# Fitting a minibinder to a DUF3883 domain-containing protein

An exposed strand edge poses a mixed chemical problem. Its backbone offers hydrogen bonds that a partner strand can take up, but the side chains around it may want very different things. On this target, a DUF3883 domain-containing protein from Pseudomonadota, the edge lay among aromatic and aliphatic residues, with both acids and bases close by. A binder had to cover the greasy part while finding a place among the charges.

Target sequence: MEMLLNPVEVIAAKRAHLARLANEGGASGEQHALLIMDQWIARPKGSALRILLEELAADGVKIRASSFDALALPTTMDFSDRSEVRLHLPAITFIEIKTANQPRVQPGFKGFFFALTESEIAASEQLGPRHRVALFNKLTGEFLLTSVPEIISRTKSMNWQLSVQL

Starting minibinder, 69 residues: RIFSFQFVSSKGKVYEPLIVGLDSDDDDDDYDEEDYKEALKEAFRKLKEDAEEDDDEEAVAYFERLLLQ

Modelled complex:
Amino acid sequence: MEMLLNPVEVIAAKRAHLARLANEGGASGEQHALLIMDQWIARPKGSALRILLEELAADGVKIRASSFDALALPTTMDFSDRSEVRLHLPAITFIEIKTANQPRVQPGFKGFFFALTESEIAASEQLGPRHRVALFNKLTGEFLLTSVPEIISRTKSMNWQLSVQL
Amino acid sequence: RIFSFQFVSSKGKVYEPLIVGLDSDDDDDDYDEEDYKEALKEAFRKLKEDAEEDDDEEAVAYFERLLLQ
């Protein structure tokens, strides 16, 4: 059951990706370059996570902890300090990580099959551009920052009557 | 391609992921059962986390069993 990298490993892969872009003549940029440059940390645990979610809820945004695996931070933050969390909260992006370990996945993650849970979809709806999905190919090292709406637009219409009864 | 799965616990809580396939054709050769099984296992891990947050012991046990298969 070694099919998924933990968030720390994916964050390290993101840093390596940025280093390659810099060596190839710079990451000249659109808005996604700014998000890629953000400091990413693994989802906080314990009281740090609770404070984060409580401050979101104070703004009317209720998401489940399972809806993200990492945060992209505008700056280094002390999550024990509620006023610091509140100050920076609008600039935090919540990152769900999906890792491919499938030989048939092509460049651009064509042919990648993965799951989106209701929690992840709901978070995308509530956070809008502050919820993103990072795709990482464990076999090739490819990295792609995307979003639930972009994923859905790339998923071809099909017979939605298929279901698994377990 | 979008597949659906649903589990409803005795508490009436609904656990359903969408299995998506990026830029995949509906034709037979672009679909691999192993890839689908891997997507399902990833979904079960996430749904177990949801069930734990819900304190839904039945759902937690259900998804744990599925992960062993």
């Amino acid at each position: 059951m070694e099919m998924l990298l933990n968030p720390v490993e994916v964050i390290a892969a993101k840093r390596a990706h940025l280093a390659r872009l810099a060596n190839e003549g710079g990451a000249s940029g659109e808005q996604h370059a700014l998000l890629i440059m953000d400091q990413w940390i693994a989802r906080p645990k314990g009281s740090a996570l609770r404070i984060l979610l409580e401050e979101l809820a104070a703004d009317g945004v209720k998401i489940r902890a399972s809806s993200f695996d990492a945060l992209a931070l505008p700056t280094t933050m002390d999550f024990s300090d509620r006023s610091e969390v509140r100050l920076h909260l609008p600039a935090i992006t919540f990152i769900e990580i999906k890792t491919a370990n499938q030989p048939r996945v092509q460049p651009g993650f064509k042919g990648f099959f993965f799951a989106l849970t209701e929690s992840e979809i709901a978070a995308s709806e509530q956070l809008g551009p502050r919820h993103r999905v990072a795709l990482f190919n464990k076999l090739t090292g490819e990295f792609l920052l995307t979003s639930v709406p972009e994923i859905i637009s790339r998923t071809k219409s099909m017979n939605w009557q298929l279901s698994v009864q377990l | 391609r979008i597949f659906s799965f649903q589990f409803v616990s005795s508490k009436g809580k609904v656990y359903e992921p969408l299995i998506v396939g990026l830029d995949s054709d509906d034709d037979d050769d672009d679909y691999d059962e192993e890839d689908y099984k891997e997507a399902l296992k990833e979904a079960f891990r996430k749904l177990k986390e949801d069930a734990e947050e819900d304190d839904d012991e039945e759902a937690v046990a259900y998804f744990e069993r599925l992960l062993l298969q």

All structures and binding effects described here were computed with a model, and none was measured.

In the starting complex, the binder's third strand, from L18 to L22, paired with the target's backbone between G111 and L116. The binder's first helix ran across a polar patch that included the target's R64, D69, E96 and E120. A script chose each swap and applied it to the running best, and a swap was carried forward only if the variant ranked higher.

## F3W

The F3W variant ranked about level with the starting design. Position 3 sat in the binder's N-terminal loop, where phenylalanine only grazed the target's F113 and M158. The larger tryptophan settled against the target's L162 instead. Such a hydrophobic pairing is chemically reasonable, but it brought no predicted advantage, and the starting design remained the running best.

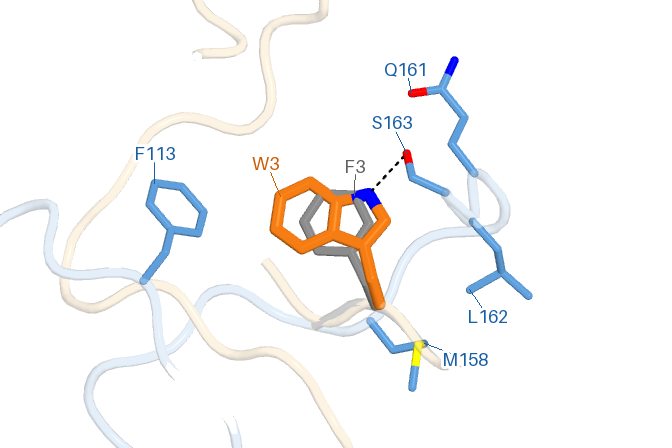
F3W near the target's F113, M158 and L162, with the old side chain in gray, the new one in orange and target residues in blue. Here and below, any dashes link polar atoms that lie close in one sampled model; the discussion ignores those that don't recur across predictions.

## Q6R

Q6R was favored by the calculation and became the running best. Neither glutamine nor arginine at this loop position kept a steady contact with the target. Elsewhere, the binder's L22 gained packing against the target's F109, while the binder's K46 lost its packing on the target's T117. The added positive charge may have acted indirectly on this acid-rich binder, but the contacts did not establish a cause.

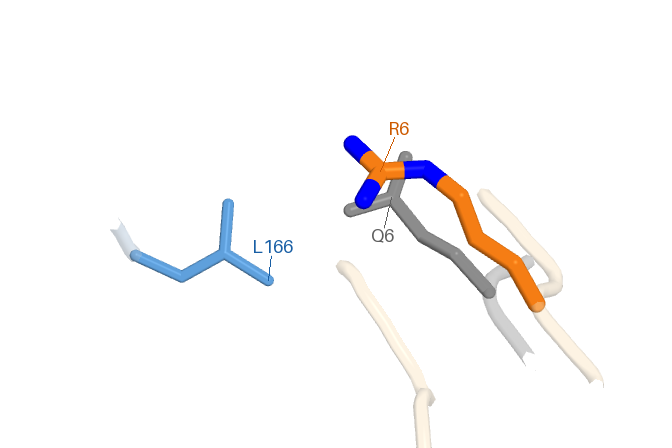
Q6R shown with the target's L166.

## E16M

With E16M, predicted binding was weaker, so the glutamate stayed. It sat in the loop leading into the binder's third strand, close to the like charge of the target's E118. Removing an acid from beside another acid might seem helpful, yet methionine made only glancing contact with E118, and the binder's D32 lost its salt bridge to the target's R104. Any relief of repulsion was apparently outweighed by something else.

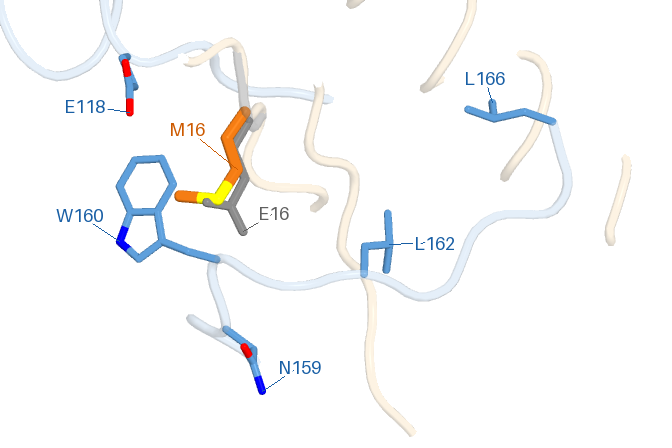
E16M with the target's E118, N159 and W160.

## F3W on the Q6R background

Tried with R6 in place, F3W again left the ranking essentially unchanged. Here phenylalanine had rested on the target's M158, whereas tryptophan merely brushed W160, Q161 and L162. The binder's L18 picked up packing on M158, and its E42 both formed a salt bridge with the target's K98 and approached the target's acidic E96. These changes added up to no clear benefit, and the swap was dropped.

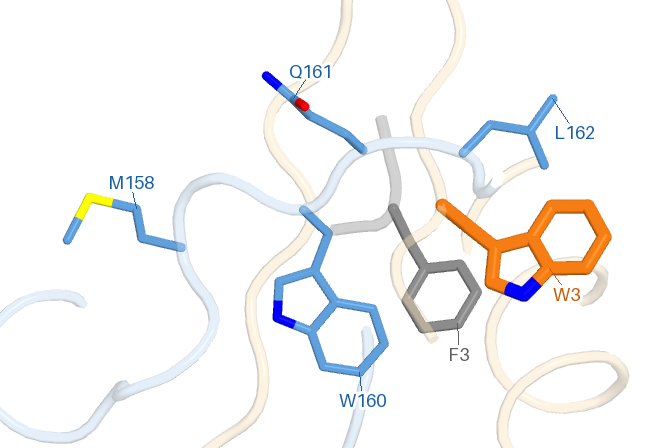
F3W beside the target's M158, W160, Q161 and L162.

## D50K

D50K ranked lower than the running best and was not kept. In the binder's first helix, D50 had formed a salt bridge with the target's R64 and hydrogen bonds with S66 and S119, while its backbone also bonded to R64. Lysine gave up all of these for a salt bridge to the target's E118.

New contacts from the binder's I2 to the target's N159, and from its E42 to the target's K98, did not make up the difference. A short carboxylate can pair with arginine while accepting hydrogen bonds from serines. A long, positive side chain can do neither, which is the likely reason for the drop.

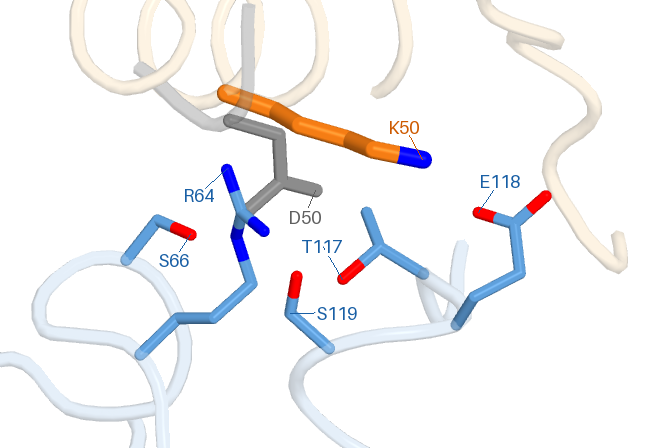
D50K among the target's R64, S66, E118 and S119.

## E16Y

The calculation disfavored E16Y, and the running best stood. Tyrosine replaced the loop's like-charge pairing with packing against the target's E118. Farther away, however, the binder's V20 lost contact with the target's T155, and its D23 stopped packing on the target's R154. The bridge from the binder's D32 to the target's R104 also disappeared, as it had with methionine. A new local contact may have come at the cost of the fit elsewhere.

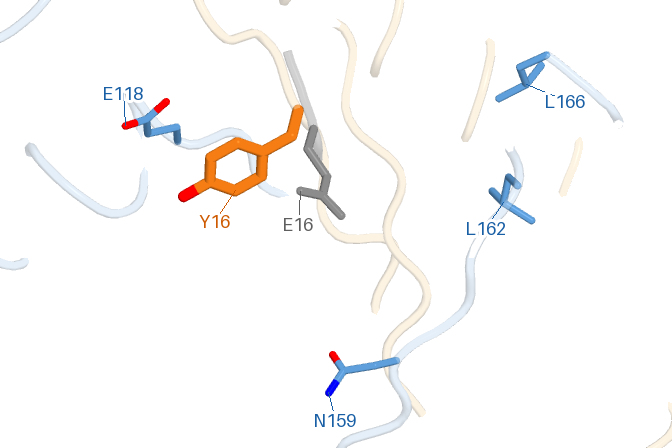
E16Y with the target's E118, N159 and L162.

## L67A

L67A made no appreciable difference to predicted binding and was set aside. This position in the binder's second helix had no lasting target contact as either leucine or alanine. The binder's E53 gained a hydrogen bond to the backbone of the target's S66, with no clear effect on the ranking.

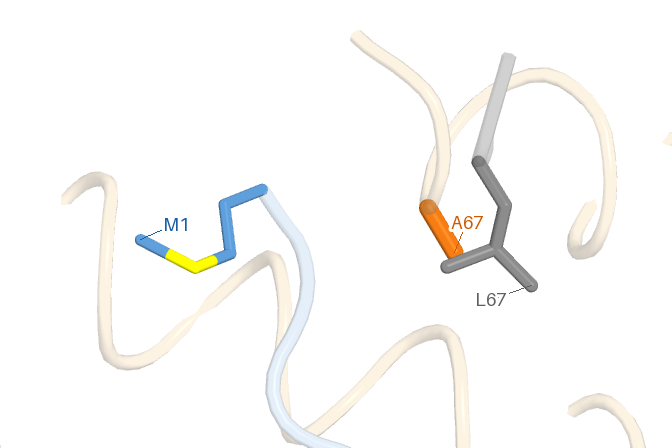
L67A shown with the target's M1.

## L67I

The L67I variant also ranked alongside the running best, so leucine was retained. Isoleucine, like leucine, stayed out of steady contact with the target. Since neither shrinking this helix residue nor moving its branch point mattered, position 67 appeared to contribute little to the interface.

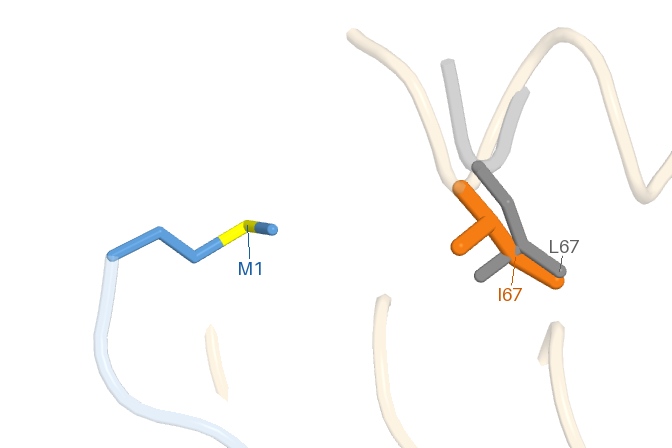
L67I shown with the target's M1.

## L47H

L47H was expected to be a stronger binder, and it joined Q6R in the running best. Both leucine and histidine packed against the target's T117 from the binder's first helix. Histidine offers a flat ring with polar nitrogens, which may suit a threonine in charged surroundings better than a purely hydrocarbon side chain does.

The changes elsewhere were mixed. The binder's D35 gained a salt bridge to the target's R104, and its K46 moved away from the target's positive R43. Against that, the binder's E53 lost its packing on the target's R64 and its hydrogen bond to the A65 backbone. Like charges also drew together, with the binder's K13 nearing the target's R64 and the binder's E42 nearing the target's D69. No single contact accounted for the gain.

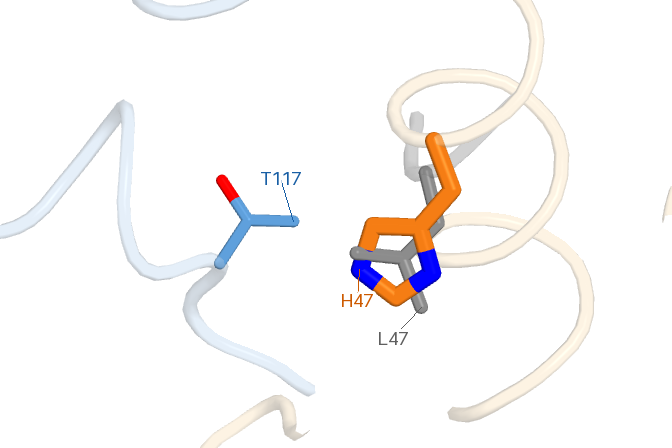
L47H next to the target's T117.

## V20I

Predicted binding held steady with V20I, which was not carried forward. In the middle of the binder's third strand, both residues kept the backbone hydrogen bond to the target's F114 and packed on F114 and I151. Isoleucine reached the target's L116 but gave up T155. Both side chains are β-branched and hydrophobic, so either plausibly suited a strand lying on this greasy surface. Among other shifts, the binder's H47 gained a hydrogen bond to the target's E118, and its D35 lost the bridge to the target's R104.

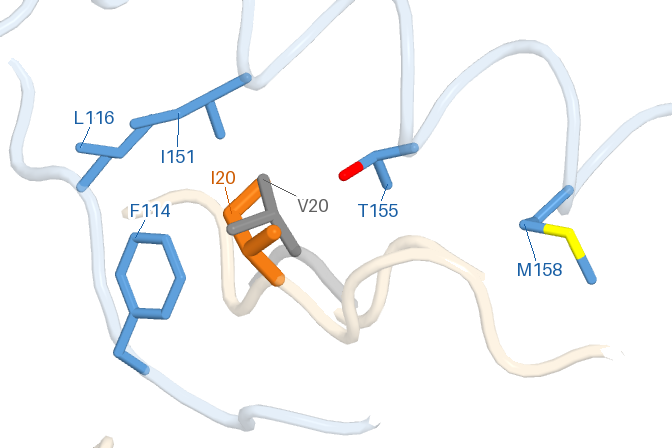
V20I among the target's F114, L116, I151 and T155.

## I2L

I2L ranked neither higher nor lower, and isoleucine stayed. In the binder's N-terminal loop, I2 had made only a faint contact with the target's L162, while leucine lay against the target's F113. The binder's E42 also came close to another target acid, E120. Whether these effects offset each other or were simply small was unclear.

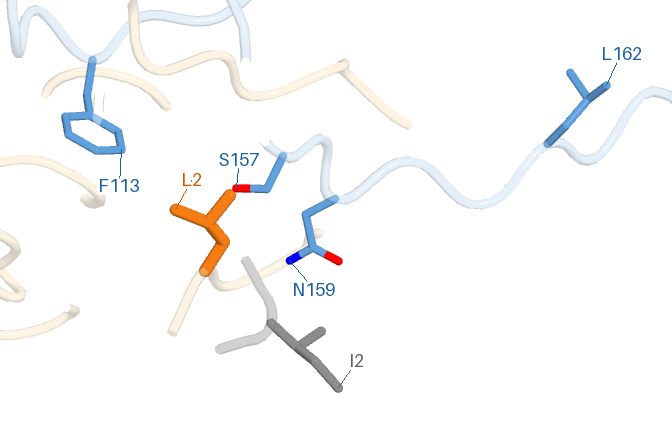
I2L near the target's F113 and L162.

## F3W on the Q6R + L47H background

In this setting too, F3W had no clear effect on the ranking and was left out. Neither aromatic residue held a steady target contact, although the binder's E42 moved away from the target's D69. The partners of position 3 had varied from one background to the next, suggesting that this end of the loop had no fixed seat on the target.

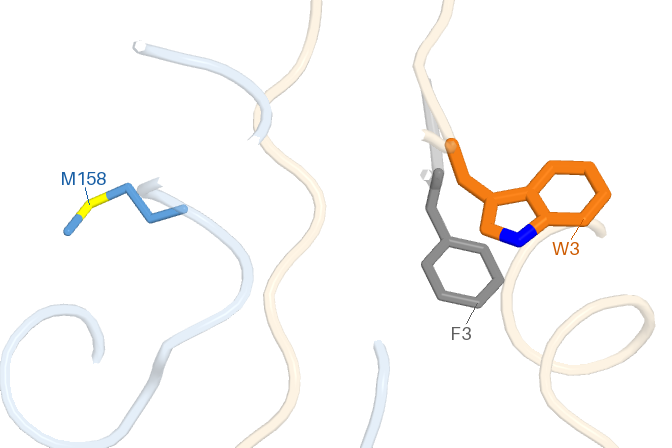
F3W shown with the target's M158.

## E42A

E42A ranked higher and was added to the running best. From the binder's first helix, glutamate had placed a negative charge near the target's D69 and E96, both negative themselves. Alanine made no steady target contact, so the simplest inference is that the swap removed repulsion.

The binder's I19 also gained packing on the target's F113 and a hydrogen bond from its own backbone to the target's N159, which may have helped. The variant came out ahead even though the binder's K46 again lay near the target's positive R43.

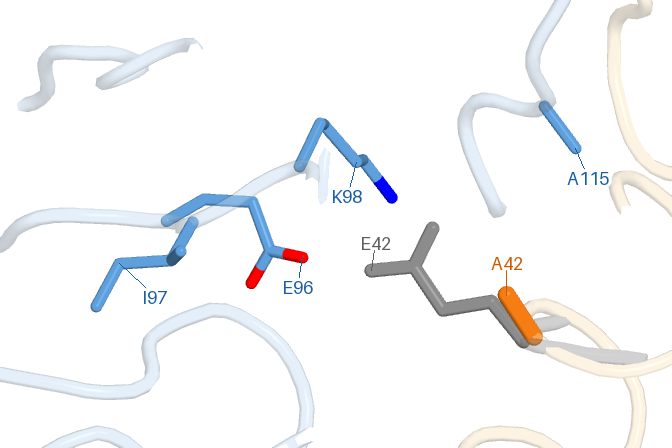
E42A with the target's E96, K98 and A115.

## E16I

Predicted binding was far weaker with E16I, and the swap was discarded. In the running best, the backbone of this loop glutamate formed a hydrogen bond to the target's E118. Isoleucine lost that bond and scarcely met E118 at all. The binder's I19 also lost its hydrogen bond to the target's N159, and its D35 lost the bridge to the target's R104.

Methionine, tyrosine and isoleucine had now all ranked below glutamate. One reading is that this loop needed a charged, water-friendly residue to sit well at the entrance to the paired strand, though the contacts did not prove it.

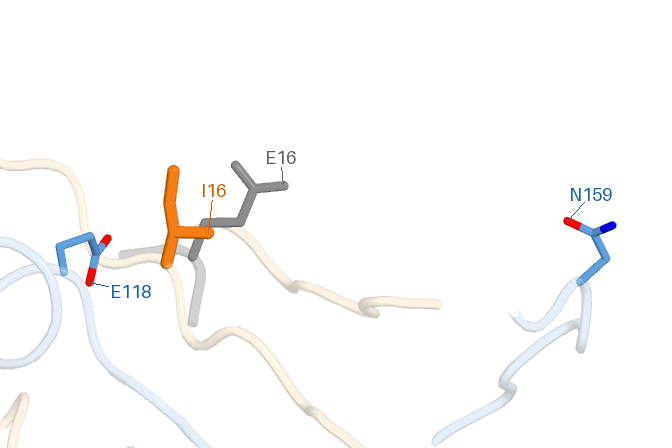
E16I beside the target's E118 and N159.

## Y36M

The calculation showed no real preference between Y36M and the running best, so tyrosine remained. Y36, in the binder's first helix, had no steady target partner, whereas flexible methionine reached the target's F113. The binder's S24 also met that ring, but its I19 withdrew from it, and its D35 lost the salt bridge to the target's R104. The swap seemed mainly to change which residues covered F113.

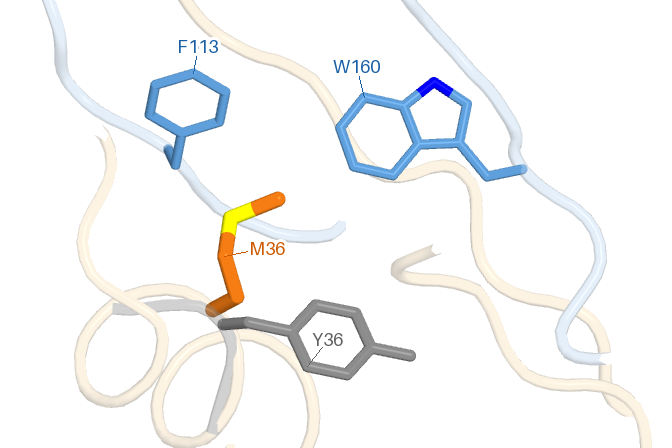
Y36M near the target's F113 and W160.

## D35M

D35M likewise ranked about the same and was not adopted. At this position in the first helix, aspartate had packed on the target's Q102 and formed a salt bridge with R104. Methionine kept Q102 and exchanged the bridge for packing on the target's F113. Meanwhile, the binder's D32 gained packing on R104, and its I19 lost its contacts with the target's F113 and N159. The even outcome suggested that the D35 salt bridge was replaceable.

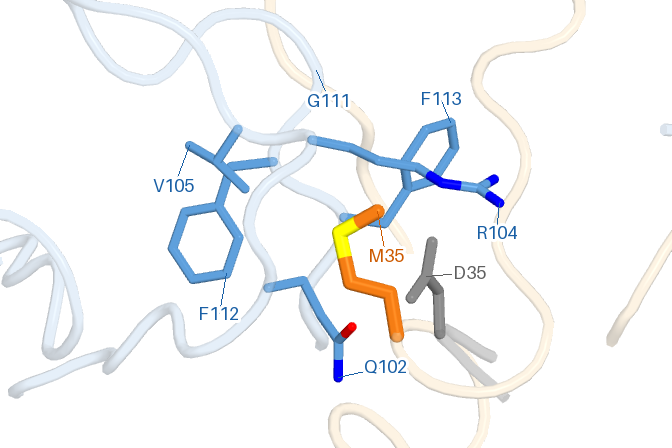
D35M among the target's Q102, R104 and F113.

## A43G

A43G was expected to be a weaker binder, so alanine was kept. Both residues made only marginal contact with the target's A115 and T117. The binder's H47 gained a hydrogen bond to the target's E118 and its D35 lost the bridge to the target's R104, but V20I had brought the same changes without a penalty. A more plausible cause is that glycine, with its flexible backbone, destabilized the binder's first helix.

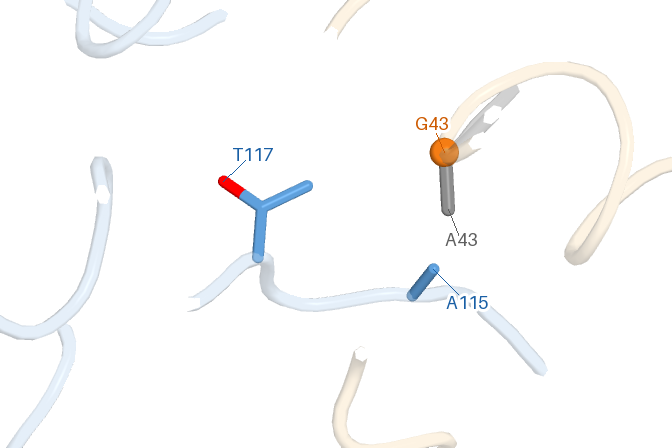
A43G beside the target's A115 and T117.

## The overall best design

The best design was Q6R + L47H + E42A. It ranked far higher than the starting design, and its interface was predicted with confidence.

Final sequence: RIFSFRFVSSKGKVYEPLIVGLDSDDDDDDYDEEDYKEALKAAFRKHKEDAEEDDDEEAVAYFERLLLQ

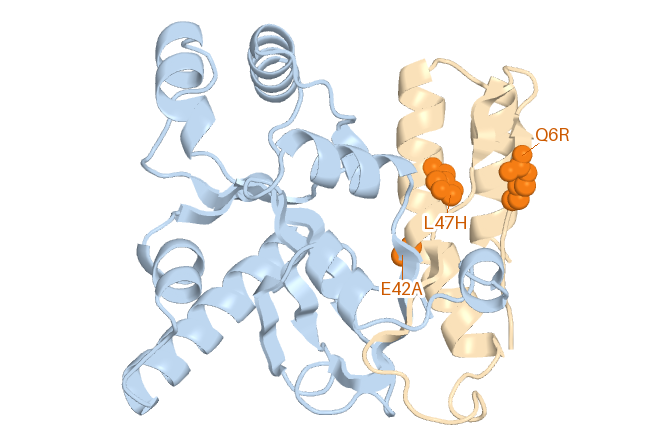
The whole final complex, with the target in pale blue, the binder in pale orange and the side chains changed from the start as orange spheres.

## What this target wants from a binder

The predictions favor a hydrophobic strand paired with the target's backbone from G111 to L116. In the final model, the binder's L18, I19, V20 and L22 carried this part of the interface, covering target residues that included F109, F113, F114, I121 and I151. Only position 20 was varied, and it accepted valine or isoleucine. Just past the strand, the binder's D23 paired with the target's R154.

Along the first helix, the predictions favor charges matched to their neighbors. Position 50 did better with aspartate than lysine, facing the target's R64, S66 and S119. The binder's E53 and D54 also paired with R64, and its K46 bridged the target's D69, E96 and E120, although these positions were never swapped. Beside that acidic cluster, neutral alanine was preferred to glutamate at binder position 42, and histidine was preferred to leucine at position 47, against the target's T117. Arginine at binder position 6 was also favored, for reasons the contacts left open.

The predictions argue against an acid at binder position 42, lysine at 50, glycine at 43, and hydrophobic replacements for E16, especially isoleucine. The swaps tried at positions 2, 3, 35, 36 and 67 made little difference, so an added hydrophobic contact at the rim of this site was not enough to strengthen predicted binding.